Substitutions in a minibinder against an Actinomycetes chorismate mutase domain-containing protein

Target sequence: MSDNDSAASSKPNEFTVRMPSGTDDPLSDSEIQSYREEINRLDRVIIDAIHRRSEVSKAIGKTRLGSGGTKLVYTREVAIINQFRAEFGSEGVEIAKALLQLGRGRLG

Starting binder sequence: SEEEEFLQFVETMEEAFDYFLAEMDEEDKKDFYELLQDMRETAEKEYEEAKNPKYRAIFKKAIDILDEIAEKLLASQ

Folding the sequences together gives this model.
Amino acid sequence: MSDNDSAASSKPNEFTVRMPSGTDDPLSDSEIQSYREEINRLDRVIIDAIHRRSEVSKAIGKTRLGSGGTKLVYTREVAIINQFRAEFGSEGVEIAKALLQLGRGRLG
Amino acid sequence: SEEEEFLQFVETMEEAFDYFLAEMDEEDKKDFYELLQDMRETAEKEYEEAKNPKYRAIFKKAIDILDEIAEKLLASQ
């Protein structure tokens, strides 16, 4: 059992995406399974980050600022939306709005 | 530019208004209205002072959007 690129080896994330260029170099079934496992790993990282973000955001929300606190809240939320828009466009806006909603604990 | 960033901020407020409104109590609505009016005063002053037609148009558009948001907020009462 090789430990360098085997399951027994622990090393930095070196997952490499091979991007098929046409119809004569498709991903193999085993490559597809490996890519799905990497997607599952990434999804777990994202989910965990959202949970922590929501926890931090709720703690801030329970701490009311003095006069002008409402303006600070909405100003920051607009900035967050624009940050995600700059990265992902309109999908980023929707992601940001969902993250903000989760951070408030709102249930629809 | 700072002028374009101001307009983008106002446009994002409009885009997010339904999300903001859903969680506002009456005190939040009063504070948000105050924010809208503070921003409107800034935009109106810039509109009146602007010599560049592009900046005048930017601030005119921002004022129109701020007024639309304020009308929606008042209608939510």

All structures and changes in affinity described here were computed, and none has been tested by experiment.

Trial 1. Q8M+E15R, both in the binder's first helix, caused a large fall in predicted affinity. Q8 had rested against target N82, and E15 had formed a salt bridge with target R85. The variant could not be placed reliably on the target. Arginine at position 15 may have replaced attraction to R85 with repulsion, although the methionine could also have contributed. Neither substitution was kept.

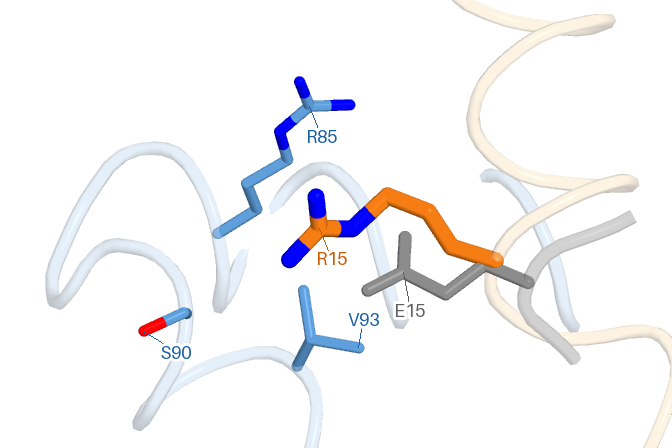
E15R near target R85, S90 and V93, with the old side chain gray, the new one orange and the target's residues blue. Each close-up shows one of several predicted models, with close polar atoms joined by dashes; some don't hold up in repeat predictions, and the text doesn't count them.

Trial 2. With Y19K, also in the first helix, predicted affinity fell steeply. The tyrosine had lain against target L100, Q101 and R104, hydrogen bonding to R104 and the backbone of L100. No dependable binding mode emerged with lysine, which probably lacked the ring's broad packing surface and brought positive charge close to R104. The starting design remained the parent sequence.

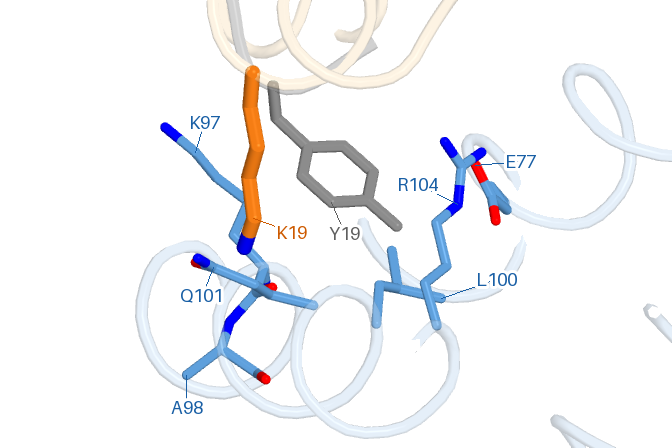
Y19K, laid onto the earlier design's pose, near target K97, L100, Q101 and R104.

Trial 3. Predicted affinity rose with E15L+D28Q. L15 traded the salt bridge for packing against target R85 and V93, and its backbone hydrogen bonded to target K97. In the second helix, D28 had only grazed target T70 and Y74, whereas Q28 met target G69. Elsewhere, binder E11 took over the salt bridge to R85, D18 formed one with K97, and Y19 hydrogen bonded to target E77, while Q8 drew away from N82. Leucine may have helped by adding nonpolar contact while a neighbor satisfied the charge, but the two effects were not separated. Both substitutions entered the parent sequence.

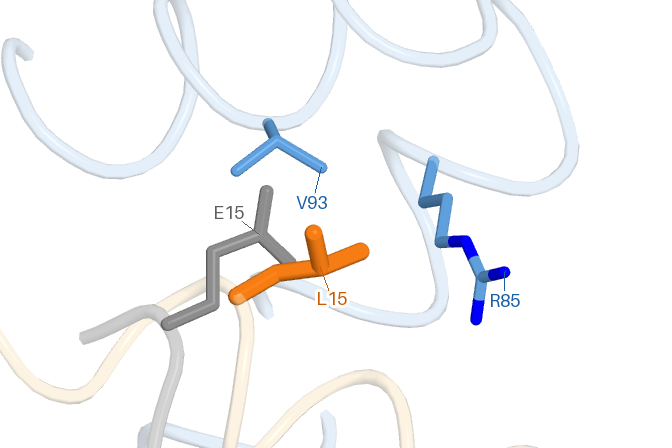
E15L beside target R85 and V93.

Trial 4. Q8D, early in the first helix, raised predicted affinity. The glutamine had been only marginally in contact with target N82 and R85, and the aspartate hydrogen bonded to R85 through its own backbone. A negative charge near that arginine may have been favorable, although no salt bridge to D8 appeared. The substitution was carried forward.

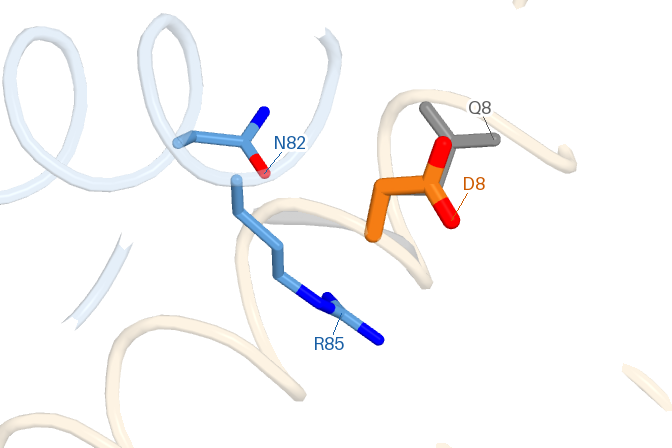
Q8D beside target N82 and R85.

Trial 5. E14N+Y19W, both in the first helix, brought a rise in predicted affinity. Position 14 had no lasting contact with the target before or after. W19 gave up the tyrosine's hydrogen bonds to target E77 and R104 and its packing on E77 and Q101, but stayed against K97, L100 and R104 and reached I81. Binder F20 also gained contact with I81, while the backbone bonds from D8 and L15 disappeared, as did L15's contact with target V93. The larger ring plausibly covered the nonpolar surface better, though an indirect effect of E14N could not be excluded. Both joined the parent sequence.

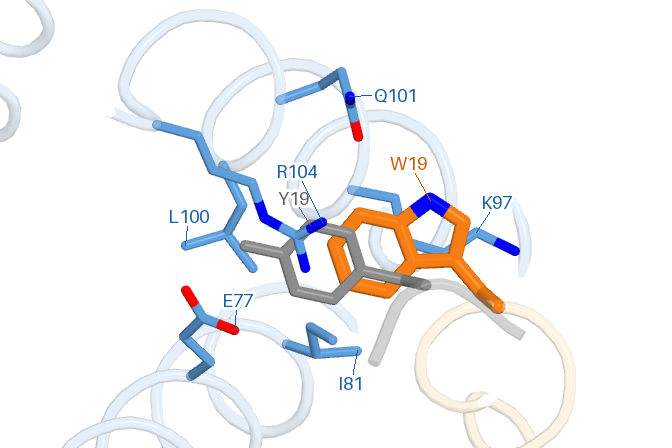
Y19W among target E77, I81, K97, L100, Q101 and R104.

Trial 6. M13F, in the first helix, lowered predicted affinity sharply. Phenylalanine touched target V78 as methionine had, but binder W19 and F20 both lost contact with target I81. The rigid ring may have fitted less easily than the flexible methionine and shifted the helix against the target. M13 was retained.

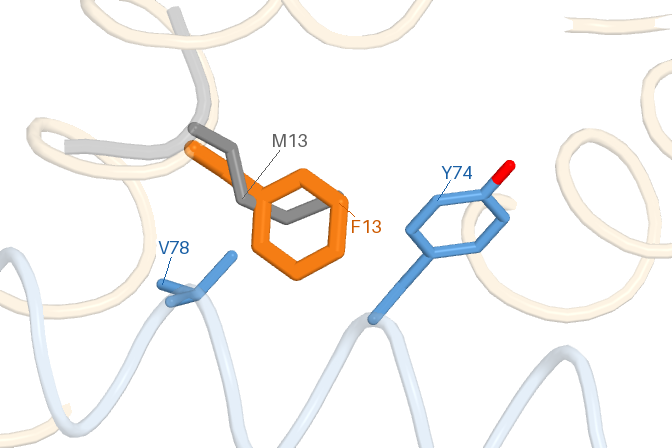
M13F near target Y74 and V78.

Trial 7. A large fall in predicted affinity followed F9N+D38N. F9, in the first helix, had covered target T75, V78 and A79, and D38, in the second, had formed a salt bridge with target K71. The model no longer settled on a convincing complex. Asparagine offered neither the ring's nonpolar surface nor the aspartate's charge, so either loss could have been responsible. The parent sequence stood.

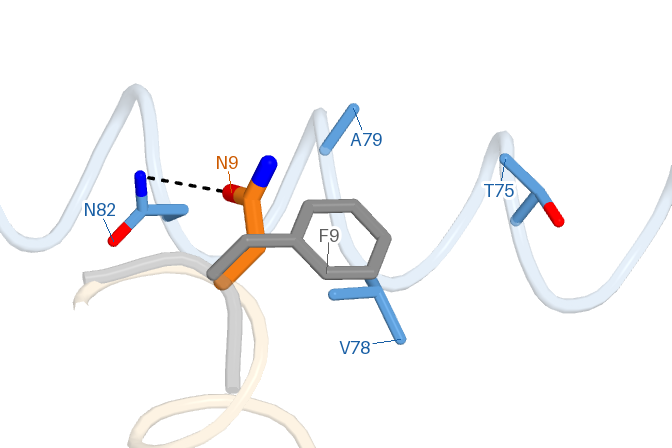
F9N near target T75, V78, A79 and N82.

Trial 8. F9Y left predicted affinity about the same. The tyrosine kept the contacts with target V78 and A79 and hydrogen bonded to the backbone of T75 instead of packing against it, while binder T12 lost contact with V78. The site appeared to accept either ring, with no net benefit from the hydroxyl. F9 stayed in place.

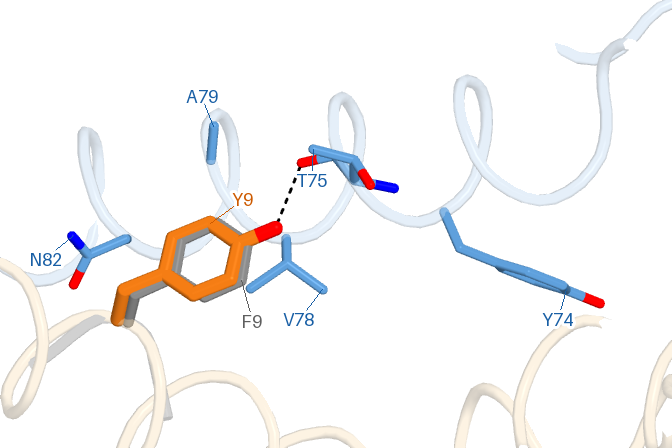
F9Y near target Y74, T75, V78 and A79.

Trial 9. Under F20W+D38I, predicted affinity dropped substantially. F20, in the first helix, had packed against target Y74, E77, V78 and I81. Tryptophan kept Y74 and V78 and hydrogen bonded to E77, but lost I81, and I38 offered nothing in place of the salt bridge to target K71. Binder L15 regained its contacts with target V93 and K97, but F9, E11 and M13 parted from target A79, R85 and V78, respectively. The bulkier ring, the missing charge or both may have unsettled the interface. The pair was discarded.

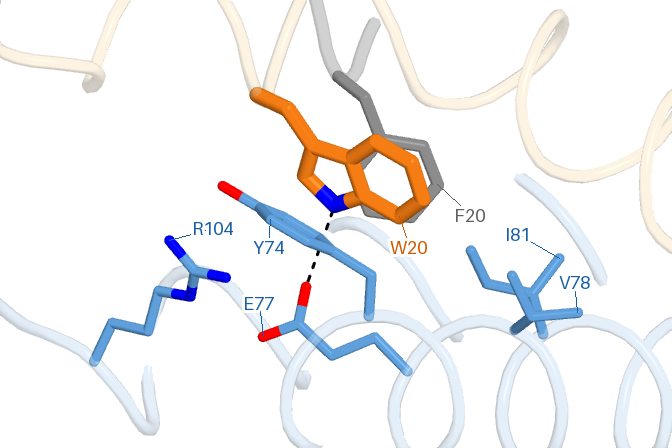
F20W among target Y74, E77, V78 and I81.

Trial 10. L15W+D38W produced a steep fall in predicted affinity. Where L15 had leaned on target R85, W15 reached target I81, V93 and K97. W38 made no sustained contact with the target, so the salt bridge to K71 was again missing. Binder W19 lost target I81, F9 lost A79, and E11 lost its salt bridge to R85. W15 may have crowded its neighbors, but that could not be distinguished from the cost of removing D38. The parent sequence was unchanged.

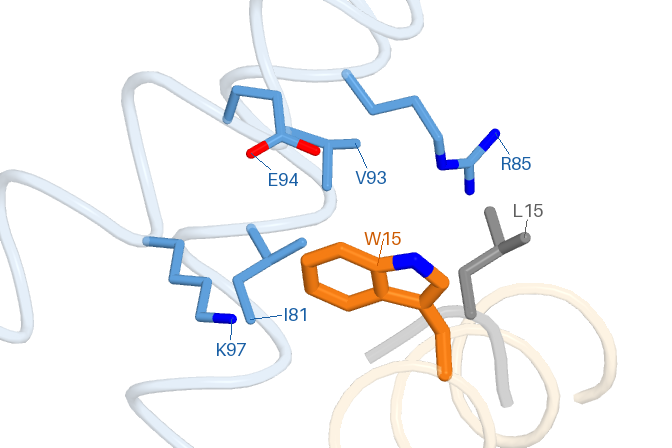
L15W near target I81, R85, V93 and K97.

Trial 11. Predicted affinity held roughly steady with L15M. Methionine lay against target R85 as leucine had, suggesting that either medium-sized nonpolar side chain suited the arginine's aliphatic stem. Binder W19 lost contact with target I81 at no evident cost, so that contact alone was unlikely to explain the earlier falls. L15 was kept.

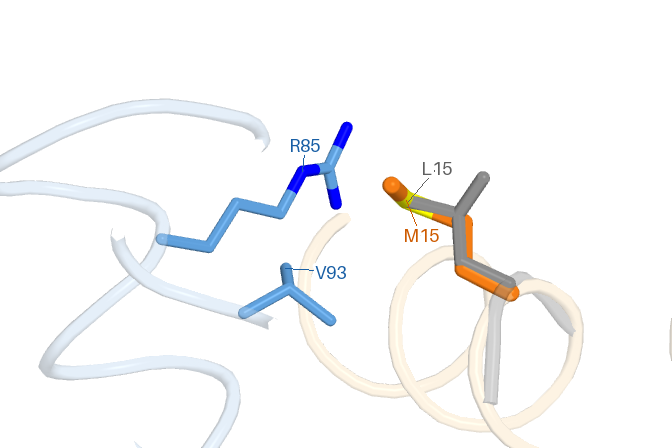
L15M beside target R85 and V93.

Trial 12. F20Y+L35E sent predicted affinity sharply down. Y20 preserved the packing on target Y74, E77, V78 and I81 and added a hydrogen bond to E77. In the second helix, L35 had lain against target K71, whereas E35 hydrogen bonded to target T75 and formed no salt bridge with the lysine. Binder W19 also lost I81. Replacing leucine with a charged group seemed the likelier cause, though a penalty for burying the tyrosine hydroxyl was also possible. Neither substitution was adopted.

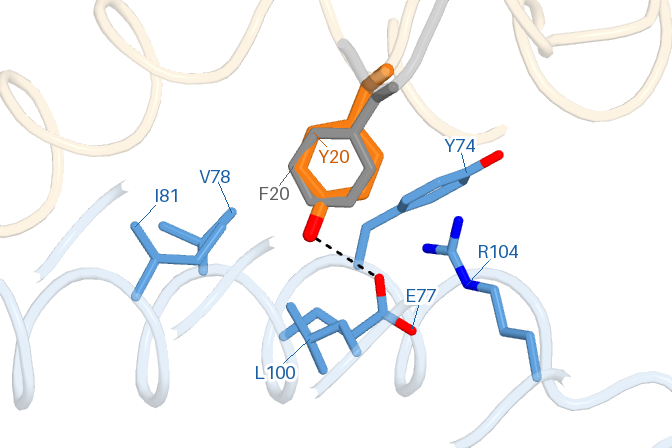
F20Y among target Y74, E77, V78 and I81.

Trial 13. D8S made no appreciable difference to predicted affinity. D8 sat at the fringe of the interface, just brushing target N82 and R85, and serine formed a hydrogen bond to N82. That bond may have offset the lost charge, or the site may simply have accepted short polar side chains. The parent sequence kept D8.

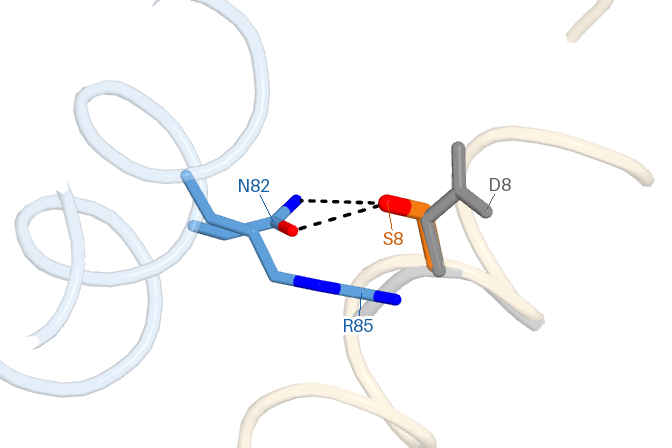
D8S beside target N82 and R85.

Trial 14. With D8N+F20L, predicted affinity was essentially unchanged. N8 remained as loosely associated with target N82 and R85 as D8 had been. L20 kept contact with target Y74 but no longer reached E77, V78 or I81. The contacts did not explain why this loss was tolerated, although leucine did preserve the position's nonpolar character. The pair was not carried forward.

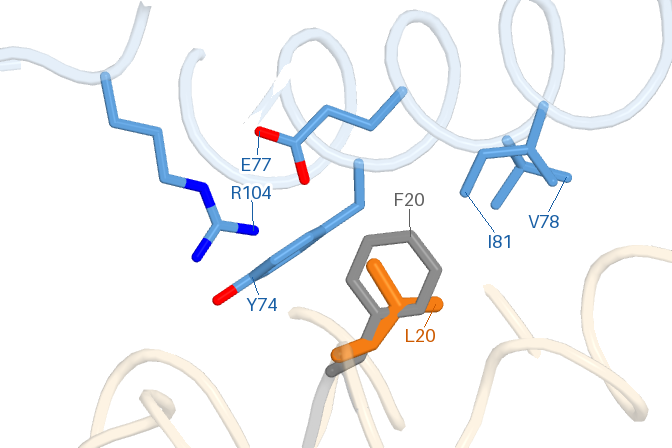
F20L near target Y74, E77, V78 and I81.

Trial 15. Predicted affinity fell heavily with D8I+F20N, and the binder's placement became uncertain. Isoleucine put a branched nonpolar group at the polar edge by target N82 and R85. Asparagine put a small polar group where F20 had covered target Y74, E77, V78 and I81. Given the tolerance of leucine, lost hydrophobicity at position 20 was a plausible cause, but D8I may have shared the blame. Both were dropped.

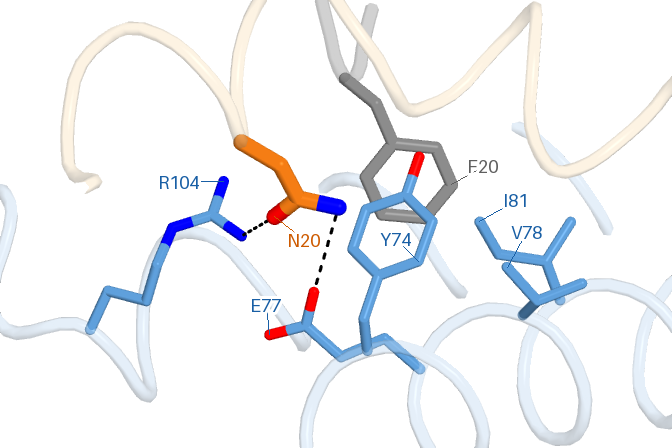
F20N near target Y74, E77, V78 and I81.

Trial 16. T12E+F32W led to a large fall in predicted affinity. T12, in the first helix, had fitted against target V78, I81 and N82 and hydrogen bonded to N82 and R85. F32, in the second, had rested on target Y74. No trustworthy arrangement was found for the variant. Glutamate may have been too long and too charged for the threonine's niche, or tryptophan too bulky beside Y74. The parent sequence was retained.

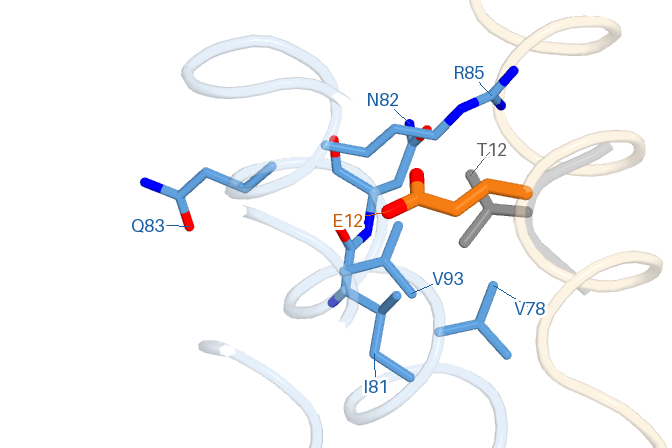
T12E, laid onto the earlier design's pose, near target V78, I81, N82 and R85.

The best design was the one reached in trial 5, carrying Q8D+E14N+E15L+Y19W+D28Q. Its predicted affinity was far above that of the starting design, and its interface was modeled with confidence.

Final binder sequence: SEEEEFLDFVETMNLAFDWFLAEMDEEQKKDFYELLQDMRETAEKEYEEAKNPKYRAIFKKAIDILDEIAEKLLASQ

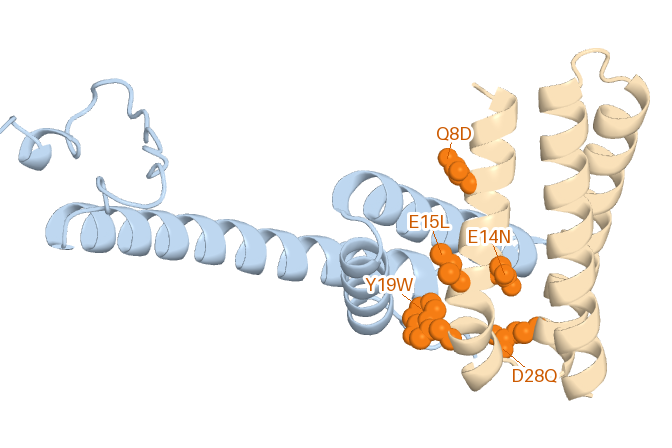
The final complex, with the target pale blue, the binder pale orange and the side chains that differ from the start as orange spheres.

The predictions favored nonpolar coverage of the target's helical surface at Y74, V78, I81 and L100, mainly from the binder's first helix. Binder position 9 suited phenylalanine or tyrosine, 13 methionine, 15 leucine or methionine, and 19 a large aromatic ring, with tryptophan in the best design. Position 20 suited phenylalanine and tolerated leucine alongside D8N. T12 combined close packing with hydrogen bonds to target N82 and R85, while binder M24, Q28 and F32 gathered around target Y74 and L35 lay against K71.

Around this core, the favored design paired binder E11, E23 and D38 with target R85, R104 and K71, respectively, and binder D31 hydrogen bonded to target T70. Position 8 did well with a short polar side chain. Every replacement of D38 accompanied a large fall in predicted affinity, though always with a second substitution. The clearest choices to avoid were lysine at 19 and phenylalanine at 13, each tested alone. Evidence from paired substitutions also argued, less firmly, against arginine or tryptophan at 15, asparagine at 9 or 20, larger rings at 20 or 32, glutamate at 12 or 35, and nonpolar side chains at 8.